Antibody variants against small ubiquitin-related modifier

The target was a small ubiquitin-related modifier (SUMO) from Thalictroideae, one of a family of proteins that cells attach to other proteins to regulate them. The site lay across a face of its β-sheet, the adjoining loops and the glycine-rich C-terminal tail.

Target sequence: MSTVSKRKRGEDSKETSMNHPNHVNLKVKGLDGTEVCYRVKRNLPLGQLLNTYCERQSLEFKTVAFLLNGKRIKERHTPAQLHMEDGDEIDAMLHQGGGGPEV

Starting antibody Fv: VH: EVQLAESGGGLVQPGGSLRLSCAASGFTFSSYLIHWVRQVTGNGLEWVSTILLRGKTFYSDSVKGRFTVSRENAKNALFLQINGLRAGDTAVYYCARGPVKLLWISDLWGRGTLVTVSS VL: DIQMTQSPSSLSASLGDRVTITCRASQTIESYLNWYQQKPGKAPKLLIYGASTLQIGVPSRFSGSGSGTDFTLTISSLQPEDFATYYCQQTYGGFATTFGQGTRLEIK

Predicted complex (target, then binder):
């Protein structure tokens, strides 16, 4: 997901504003208080962000529930659909499958 | 012995406030998520709020803006400030612990404290 | 919100009977379903989590099954201490958990 071609094709006076409305700056936080910041497009699904977070943290995607304000979000949701704003936090929680923890 | 014990319930007029407490003993309180759940006669169980290990809080839509949960891990205690009470808030209020790996398995509940909002 | 519907609302059964209670979710919750037992004047007690995993200390006559939207709690041979109300709970939606309305089990 790249903004380079969009900037070159559709930009008028975009360079005068830092937090352009097409993007949102999000934080993903673990229970240990660590956080990773991402800049994503408002109209694109969060799936890549969520999977990238799991890869960075060496977590299996299926064992993690991602919560916005305590409510589970899914790969197909977009920041726009969830009405997300800059600085919004996604909480990454272990939520191992309904059959309980593996170990 | 491992237990949770709620207190602070009582009779209150609409618009009033109460402060509920939950005391923990026999386990490492700071290692658990803690939930408040209430039971309204005839309507069963309803989630109220959750507080994480480091103090981040979450609230159901029905209580958001009126209720505030906090924890004092050094005192093994959890508090729920309940303001702007309505008839619909009449319930037995329970605190319940949740392991971090299985967010919503509530394996230990207190005995509950009754809040009655007079109409 | 994910709605949980239990059936029946109440039932009467004799000692030794096999009893089943059902819980249906308004959308898939995979296997993120818990069962609780509550006796009058007491807090809920966890019986089963993850649809089918028996909590430590719960008698083996209790079992759970199902996935997706349809779940059952079974008591294979009803005992006098099993008189209670039973609740299902979905935990798929995060902290915004919801419970079924309960099934009151009365012993004839």
């Amino acid at each position: 997901m790249s903004t380079v071609s969009k900037r070159k094709r559709g930009e008028d006076s975009k360079e005068t504003s830092m937090n352009h409305p097409n993007h949102v700056n999000l934080k993903v936080k673990g229970l240990d208080g660590t956080e990773v910041c991402y800049r994503v497009k408002r109209n694109l699904p969060l799936g890549q962000l969520l999977n990238t977070y799991c890869e960075r943290q060496s977590l299996e995607f299926k064992t993690v529930a991602f919560l916005l304000n305590g409510k589970r979000i899914k790969e197909r949701h977009t920041p726009a659909q969830l009405h997300m704003e800059d600085g919004d936090e996604i909480d990454a929680m272990l939520h191992q499958g309904g059959g309980g923890p593996e170990v | 012995e491992v237990q949770l014990a709620e207190s602070g319930g009582g009779l209150v007029q609409p618009g009033g406030s109460l402060r509920l407490s939950c005391a923990a003993s026999g386990f490492t309180f700071s290692s658990y998520l803690i939930h408040w759940v209430r039971q309204v006669t005839g309507n069963g169980l309803e989630w109220v709020s959750t507080i994480l290990l480091r103090g981040k809080t979450f609230y159901s839509d029905s209580v958001k803006g009126r209720f505030t949960v906090s924890r004092e891990n050094a005192k093994n205690a959890l508090f729920l400030q309940i303001n702007g009470l309505r008839a619909g808030d009449t319930a037995v209020y329970y605190c319940a612990r949740g392991p971090v790996k299985l967010l919503w398995i509530s394996d230990l509940w207190g005995r509950g404290t009754l809040v009655t909002v007079s109409s | 919100d994910i709605q949980m519907t239990q059936s029946p609302s109440s039932l009467s059964a004799s000692l030794g009977d096999r009893v089943t209670i059902t819980c249906r979710a308004s959308q898939t919750i995979e296997s993120y379903l818990n069962w609780y037992q509550q006796k009058p004047g007491k807090a809920p007690k966890l019986l089963i989590y993850g649809a089918s995993t028996l909590q430590i200390g719960v008698p083996s006559r209790f079992s759970g099954s199902g996935s997706g939207t349809d779940f059952t709690l079974t008591i294979s041979s009803l005992q006098p201490e099993d008189f209670a109300t039973y609740y299902c709970q979905q935990t798929y939606g995060g902290f915004a958990t919801t419970f079924g309305q309960g099934t009151r089990l009365e012993i004839k």

All structures here were computed, and every verdict on binding was a prediction drawn from a modelled interface, not a measurement. Antibody residues carry H: for the heavy chain or L: for the light chain and are numbered sequentially along each; target residues have no prefix.

In the starting model, CDR-H2 reached D32, G33 and the acidic pair E89 and D91, while CDR-H3 lay against L31, M93, L94 and the tail. CDR-L3 followed the stretch from L67 to K74, and CDR-L1 met R72 and H95. Each variant was made from the running best and compared with it, and its mutations were carried forward only where stated.

1. Changing W to L at position H:104 and F to L at position L:95 gave a variant that outperformed the start in silico and became the running best. Neither residue at H:104 held a steady target contact. In CDR-L3, L:L95 retained the phenylalanine's contacts with L67 and G70 and its backbone hydrogen bond to G70, but no longer reached M93. Smaller hydrophobic side chains may have fitted more easily, though the contacts did not explain the gain or show which mutation supplied it.

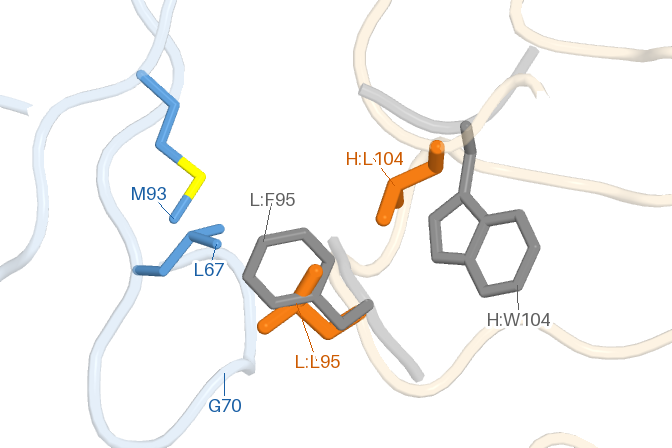
F to L at L:95 and W to L at H:104 are shown with L67, G70 and M93, with old side chains gray, new ones orange and target residues blue. Here and below, any dashes link polar atoms that lie close in one sampled model; only those that persist from model to model count as bonds in the text.

2. With L to Y at position H:52 and Y to L at position L:32, predicted affinity stayed about the same. H:Y52 remained against L31 and traded contact with M93 for a hydrogen bond to D91. L:L32 lost the tyrosine's hold on H95 and only grazed R72. Elsewhere, L:E30 gained a salt bridge to K74, while H:K56 lost its packing against D91 and L:Y92 its packing against K74. Gains and losses may have cancelled.

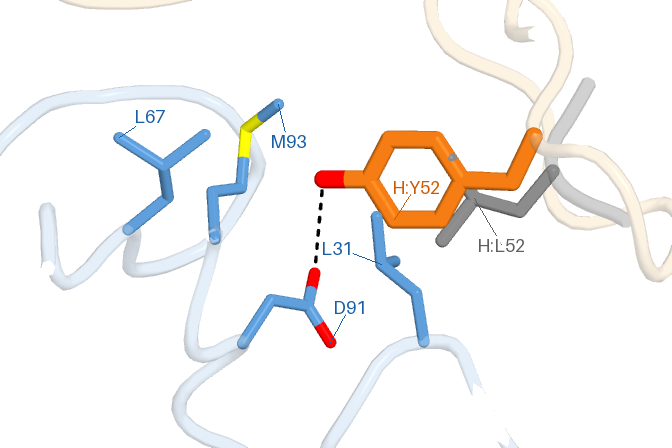
L to Y at H:52 is shown with L31, L67, D91 and M93.

3. The single mutation L to Q at position H:102 roughly matched the running best in silico. This CDR-H3 leucine had only brushed Q96, whereas glutamine lay against it and formed a hydrogen bond. Such a bond to a flexible tail may be worth little more than the bonds to water it replaces.

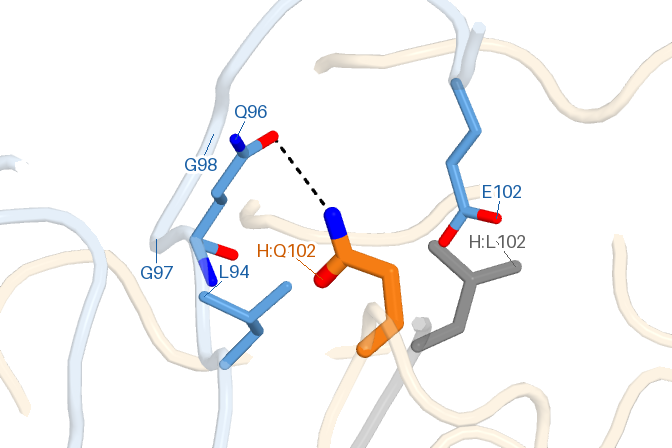
L to Q at H:102 appears with L94, Q96, G97 and G98.

4. Together, F to Y at position H:58 and Y to E at position L:92 were expected to reduce affinity. H:Y58 stayed against N69 and G70 and added a hydrogen bond to D91. L:E92 formed salt bridges with R72 and K74, replacing the tyrosine's packing against both and its hydrogen bond to K74, and L:Y32 gained contact with G99. The new polar contacts may not have repaid the cost of shedding water, but either mutation could have been responsible.

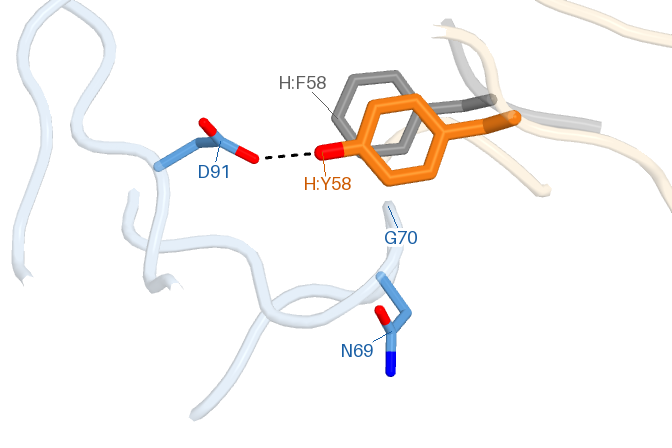
F to Y at H:58 is drawn with N69, G70 and D91.

5. A variant carrying S to G at position L:31 and G to R at position L:50 was level with the running best in silico. Position L:31 had no stable contact before or after. In CDR-L2, L:R50 made a hydrogen bond to the H95 backbone where glycine had made no steady contact, but restraining a long side chain may have offset the benefit.

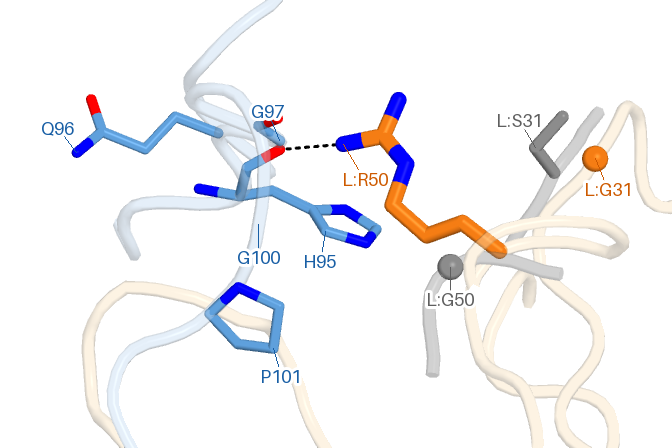
G to R at L:50 and S to G at L:31 appear with H95, Q96 and G97.

6. Mutating V to T at position H:100 and S to D at position L:52 left expected affinity essentially unchanged. Threonine, close to valine in shape, preserved the contact with L31. Position L:52 stayed at the fringe, skimming G99 as serine and G98 as aspartate.

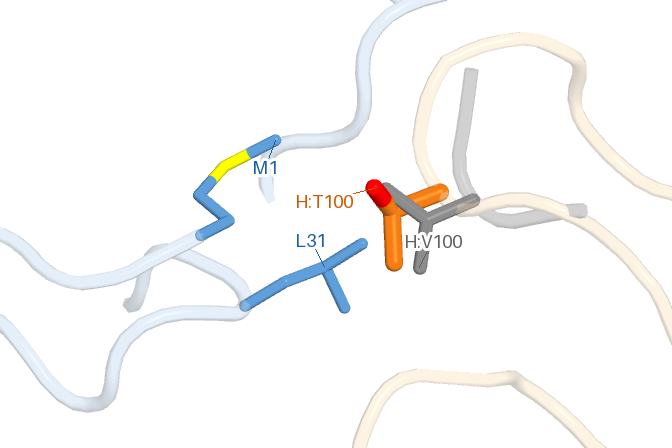
V to T at H:100 is shown with M1 and L31.

7. On its own, A to H at position L:96 was expected to enhance affinity, and this variant became the running best. Alanine had scarcely reached G70. Histidine rested against G70 and K71 and formed a hydrogen bond to the N69 backbone. Its ring probably filled unused space beside this loop while offering a polar partner to the exposed main chain.

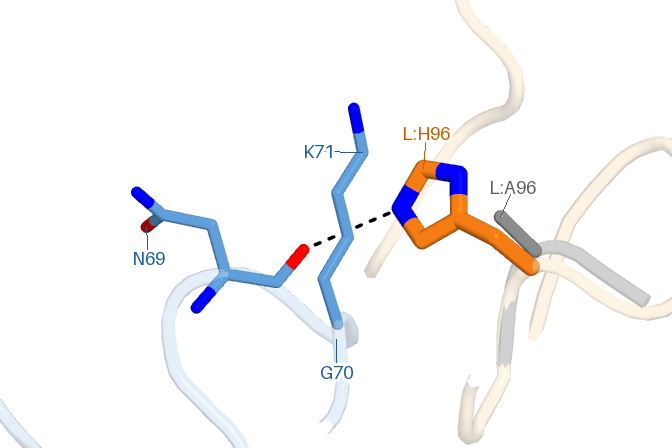
A to H at L:96 is drawn with N69, G70 and K71.

8. The variant with G to L at position L:94 underperformed in silico by a wide margin. Glycine had made only light contact with L67, G70 and R72, yet with leucine the complex could not be modelled reliably. There may have been no room for the side chain, or CDR-L3 may have needed a backbone shape that glycine adopts more readily.

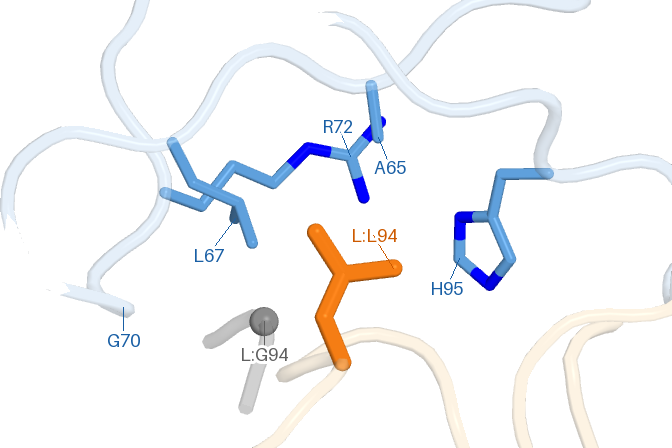
G to L at L:94 appears with A65, L67, G70, R72 and H95.

9. In the framework, Y to L at position L:49 made no appreciable difference to predicted affinity. Glancing contacts with G100 and P101 gave way to contact with G98. The glycine-rich tail presumably offered either side chain little to grip.

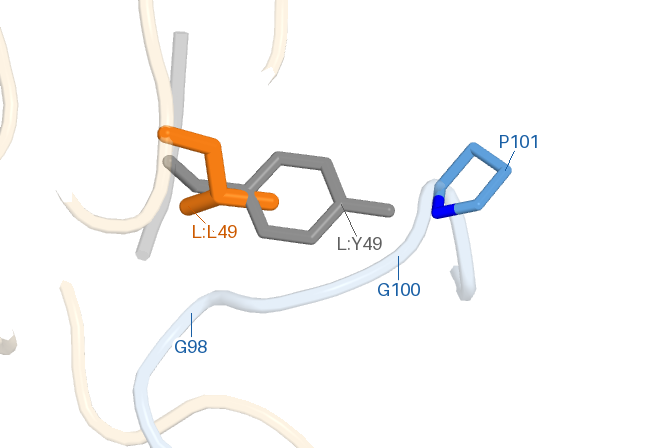
Y to L at L:49 is shown with G98, G100 and P101.

10. Combining Y to N at position L:32 with G to R at position L:93 was expected to reduce affinity sharply. L:Y32 had lain against R72 and H95, but asparagine only brushed Q96. L:R93 lost the glycine's backbone hydrogen bond with R72 and just grazed G70. The antibody shifted on the target, and H:R54 lost D32 and G33. Removing the ring and adding positive charge near R72 were both plausible causes.

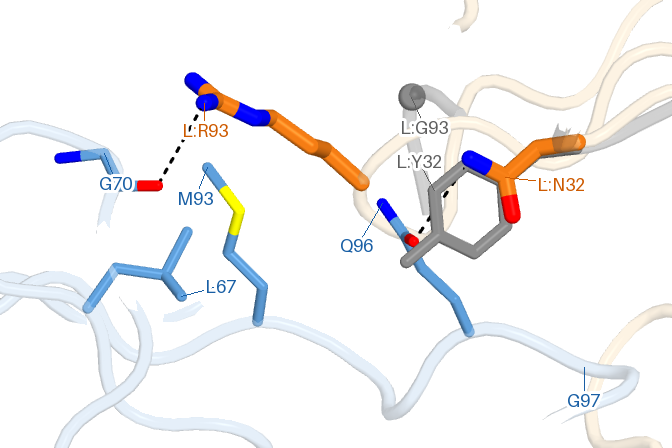
Y to N at L:32 and G to R at L:93 appear with L67, G70, M93 and Q96, with the old binder overlaid on the new pose.

11. With E to N at position L:30 and L to N at position L:95, the design greatly underperformed in silico. L:E30 had been marginally in touch with R72, while L:L95 had sat against L67 and G70 with a backbone hydrogen bond to G70. The variant had no dependable placement on the target. Putting a polar amide beside hydrophobic L67 seemed the likelier cause, although that mutation was not tested alone.

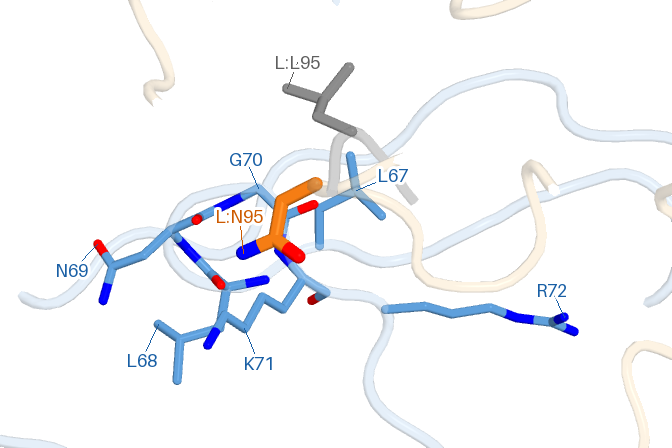
L to N at L:95 is drawn with L67 through R72, with the variant overlaid on the earlier design's pose.

12. Pairing F to Y at position H:58 with Y to R at position L:32 was expected to reduce affinity. H:Y58 again kept N69 and G70 and added a hydrogen bond to D91. L:R32 contacted H95 and hydrogen-bonded to it, but placed a positive charge close to R72, where the ring had rested. Repulsion may have contributed, as may H:Y58, which was shared with variant 4.

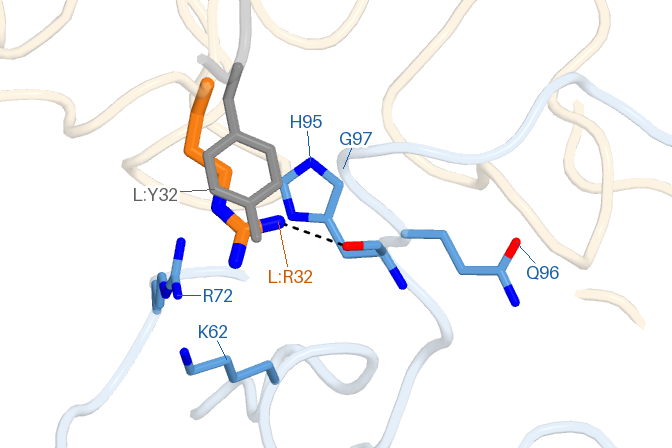
Y to R at L:32 is shown with K62, R72, H95 and Q96.

13. Alone, Y to D at position L:92 performed on a par with the running best in silico. Salt bridges to R72 and K74 replaced the tyrosine's packing against them and its hydrogen bond to K74, apparently an even trade. This tolerance of an acid cast more suspicion on H:Y58 in variant 4, though aspartate and glutamate need not behave alike.

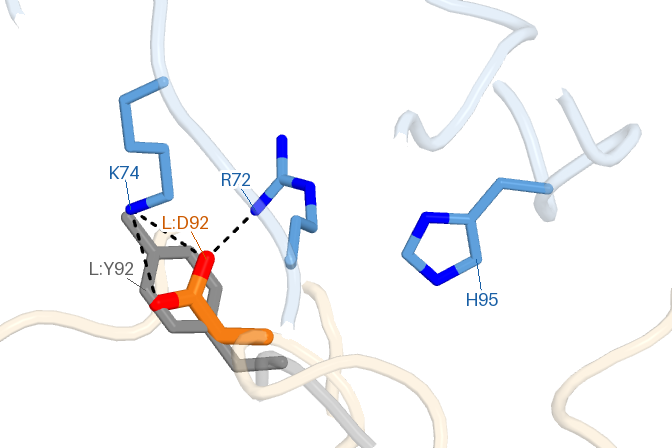
Y to D at L:92 appears with R72, K74 and H95.

14. The combination of K to R at position H:56 and G to F at position L:93 underperformed in silico. Arginine preserved the lysine's salt bridges with E89 and D91 but came close to the similarly charged K29. L:F93 kept the backbone hydrogen bond with R72 and found no new contact for its ring. Either repulsion from K29 or the added bulk could have been costly.

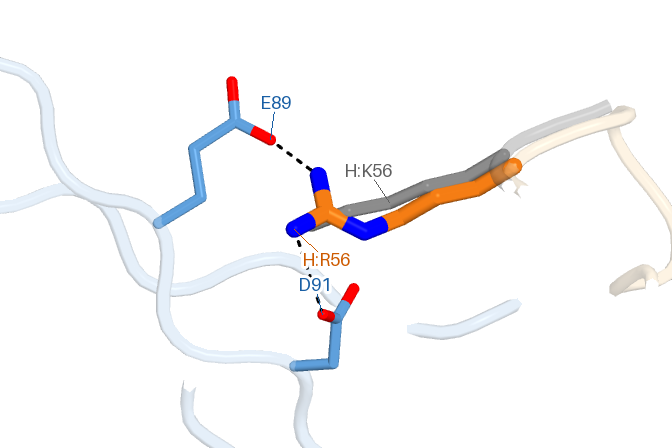
K to R at H:56 is drawn with E89 and D91.

15. In CDR-H3, L to Q at position H:102 with L to P at position H:103 was expected to enhance affinity, and both mutations entered the running best. Position H:102 exchanged a faint contact with P101 for one with Q96. H:L103 had touched M93 and H95, whereas proline settled against L31, M93 and L94. H:L33 gained contact with L31, H:L104 reached M93 as H:L52 left it, and L:G50 formed a backbone hydrogen bond with G98. Since H:Q102 had been neutral in variant 3, albeit on an earlier design, proline was the likelier contributor, perhaps by shaping the loop to this hydrophobic patch.

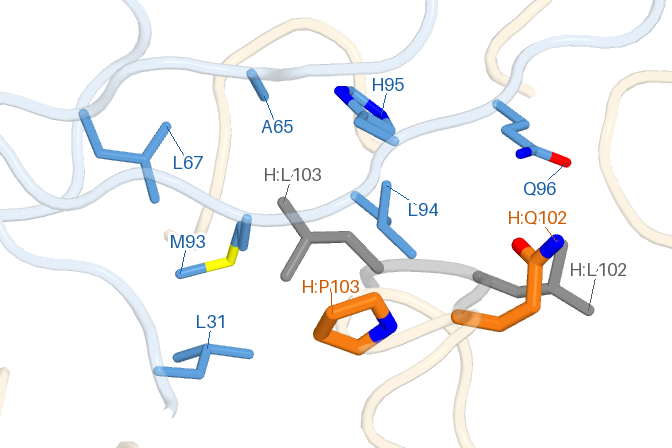
L to P at H:103 and L to Q at H:102 appear with L31, M93, L94, H95 and Q96.

16. Predicted affinity held about steady with G to Q at position L:93. The backbone hydrogen bond with R72 survived, although L:Y32 lost its bond to the H95 backbone. Glycine was thus not essential here, probably because the contact ran through the main chain.

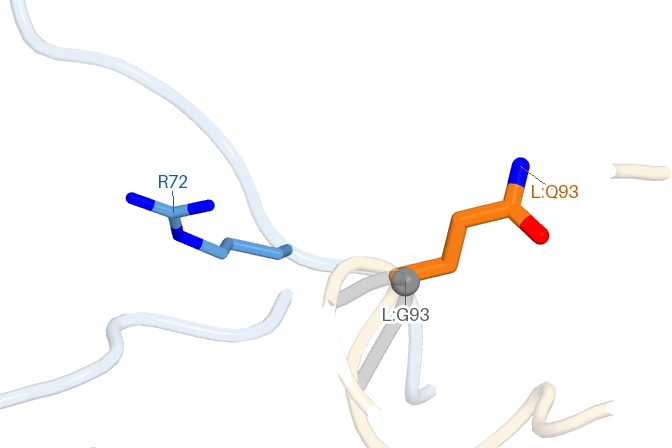
G to Q at L:93 is shown with R72.

17. A variant with K to R at position H:56 and L to E at position L:95 underperformed severely in silico. Lysine had paired with E89 and D91, and leucine had covered L67 and G70, but the new complex was too uncertain for contacts to be assigned. As in variant 11, a polar side chain at L:95 may have been a poor match for L67, although H:R56 could also have contributed.

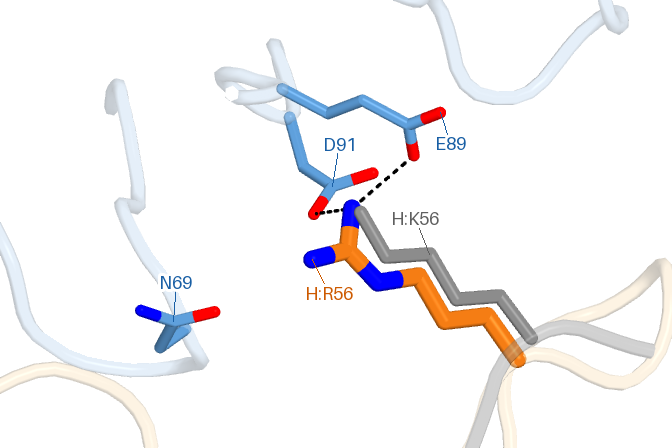
K to R at H:56 appears with N69, E89 and D91.

18. By itself, K to Y at position H:56 was expected to reduce affinity greatly. The salt bridges with E89 and D91 disappeared, and tyrosine leaned against K29 instead. The loss of a positive partner for the acidic pair was the most direct explanation.

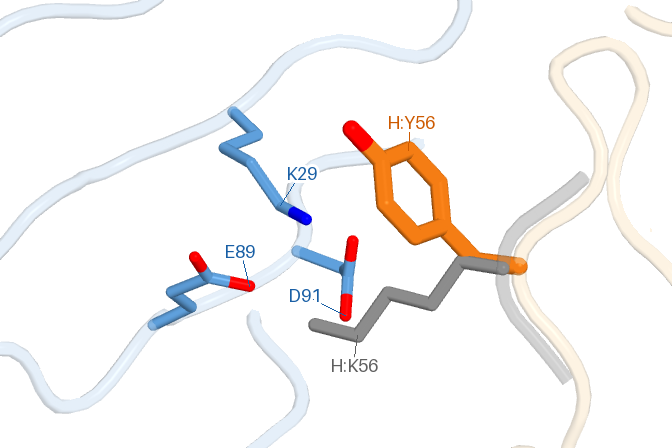
K to Y at H:56 is drawn with K29, E89 and D91.

The best design overall was variant 15, which far outperformed the start in silico and had a confidently modelled interface. It carried L to Q at H:102, L to P at H:103, W to L at H:104, F to L at L:95 and A to H at L:96.

Final antibody Fv: VH: EVQLAESGGGLVQPGGSLRLSCAASGFTFSSYLIHWVRQVTGNGLEWVSTILLRGKTFYSDSVKGRFTVSRENAKNALFLQINGLRAGDTAVYYCARGPVKQPLISDLWGRGTLVTVSS VL: DIQMTQSPSSLSASLGDRVTITCRASQTIESYLNWYQQKPGKAPKLLIYGASTLQIGVPSRFSGSGSGTDFTLTISSLQPEDFATYYCQQTYGGLHTTFGQGTRLEIK

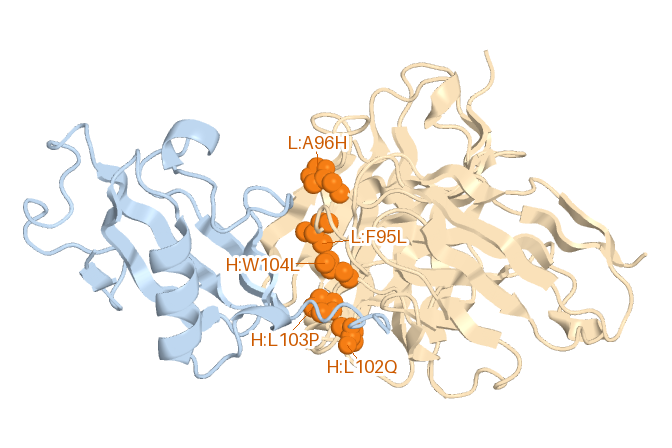
The whole final complex is shown with the target pale blue, the binder pale orange and the side chains that differ from the start as orange spheres.

Against this target, the predictions favored a CDR-L3 fitted closely to L67 through R72, with backbone hydrogen bonds to G70 and R72. That meant glycine at L:94, a hydrophobic side chain such as leucine at L:95, and histidine at L:96. On the heavy chain they favored lysine at H:56 facing E89 and D91, and compact nonpolar residues, H:P103 and H:L104, over the patch formed by L31, M93 and L94. Phenylalanine at H:58 and tyrosine at L:32 remained the safer choices, though their replacements were only tested alongside other mutations. Position L:92 accepted tyrosine or aspartate opposite R72 and K74.

The predictions most clearly disfavored bulk at L:94 and loss of the positive charge at H:56. With less certainty, they argued against polar or acidic residues at L:95, arginine at H:56, arginine or asparagine at L:32, and arginine or phenylalanine at L:93. Extra side-chain contacts with the tail brought no predicted gain by themselves.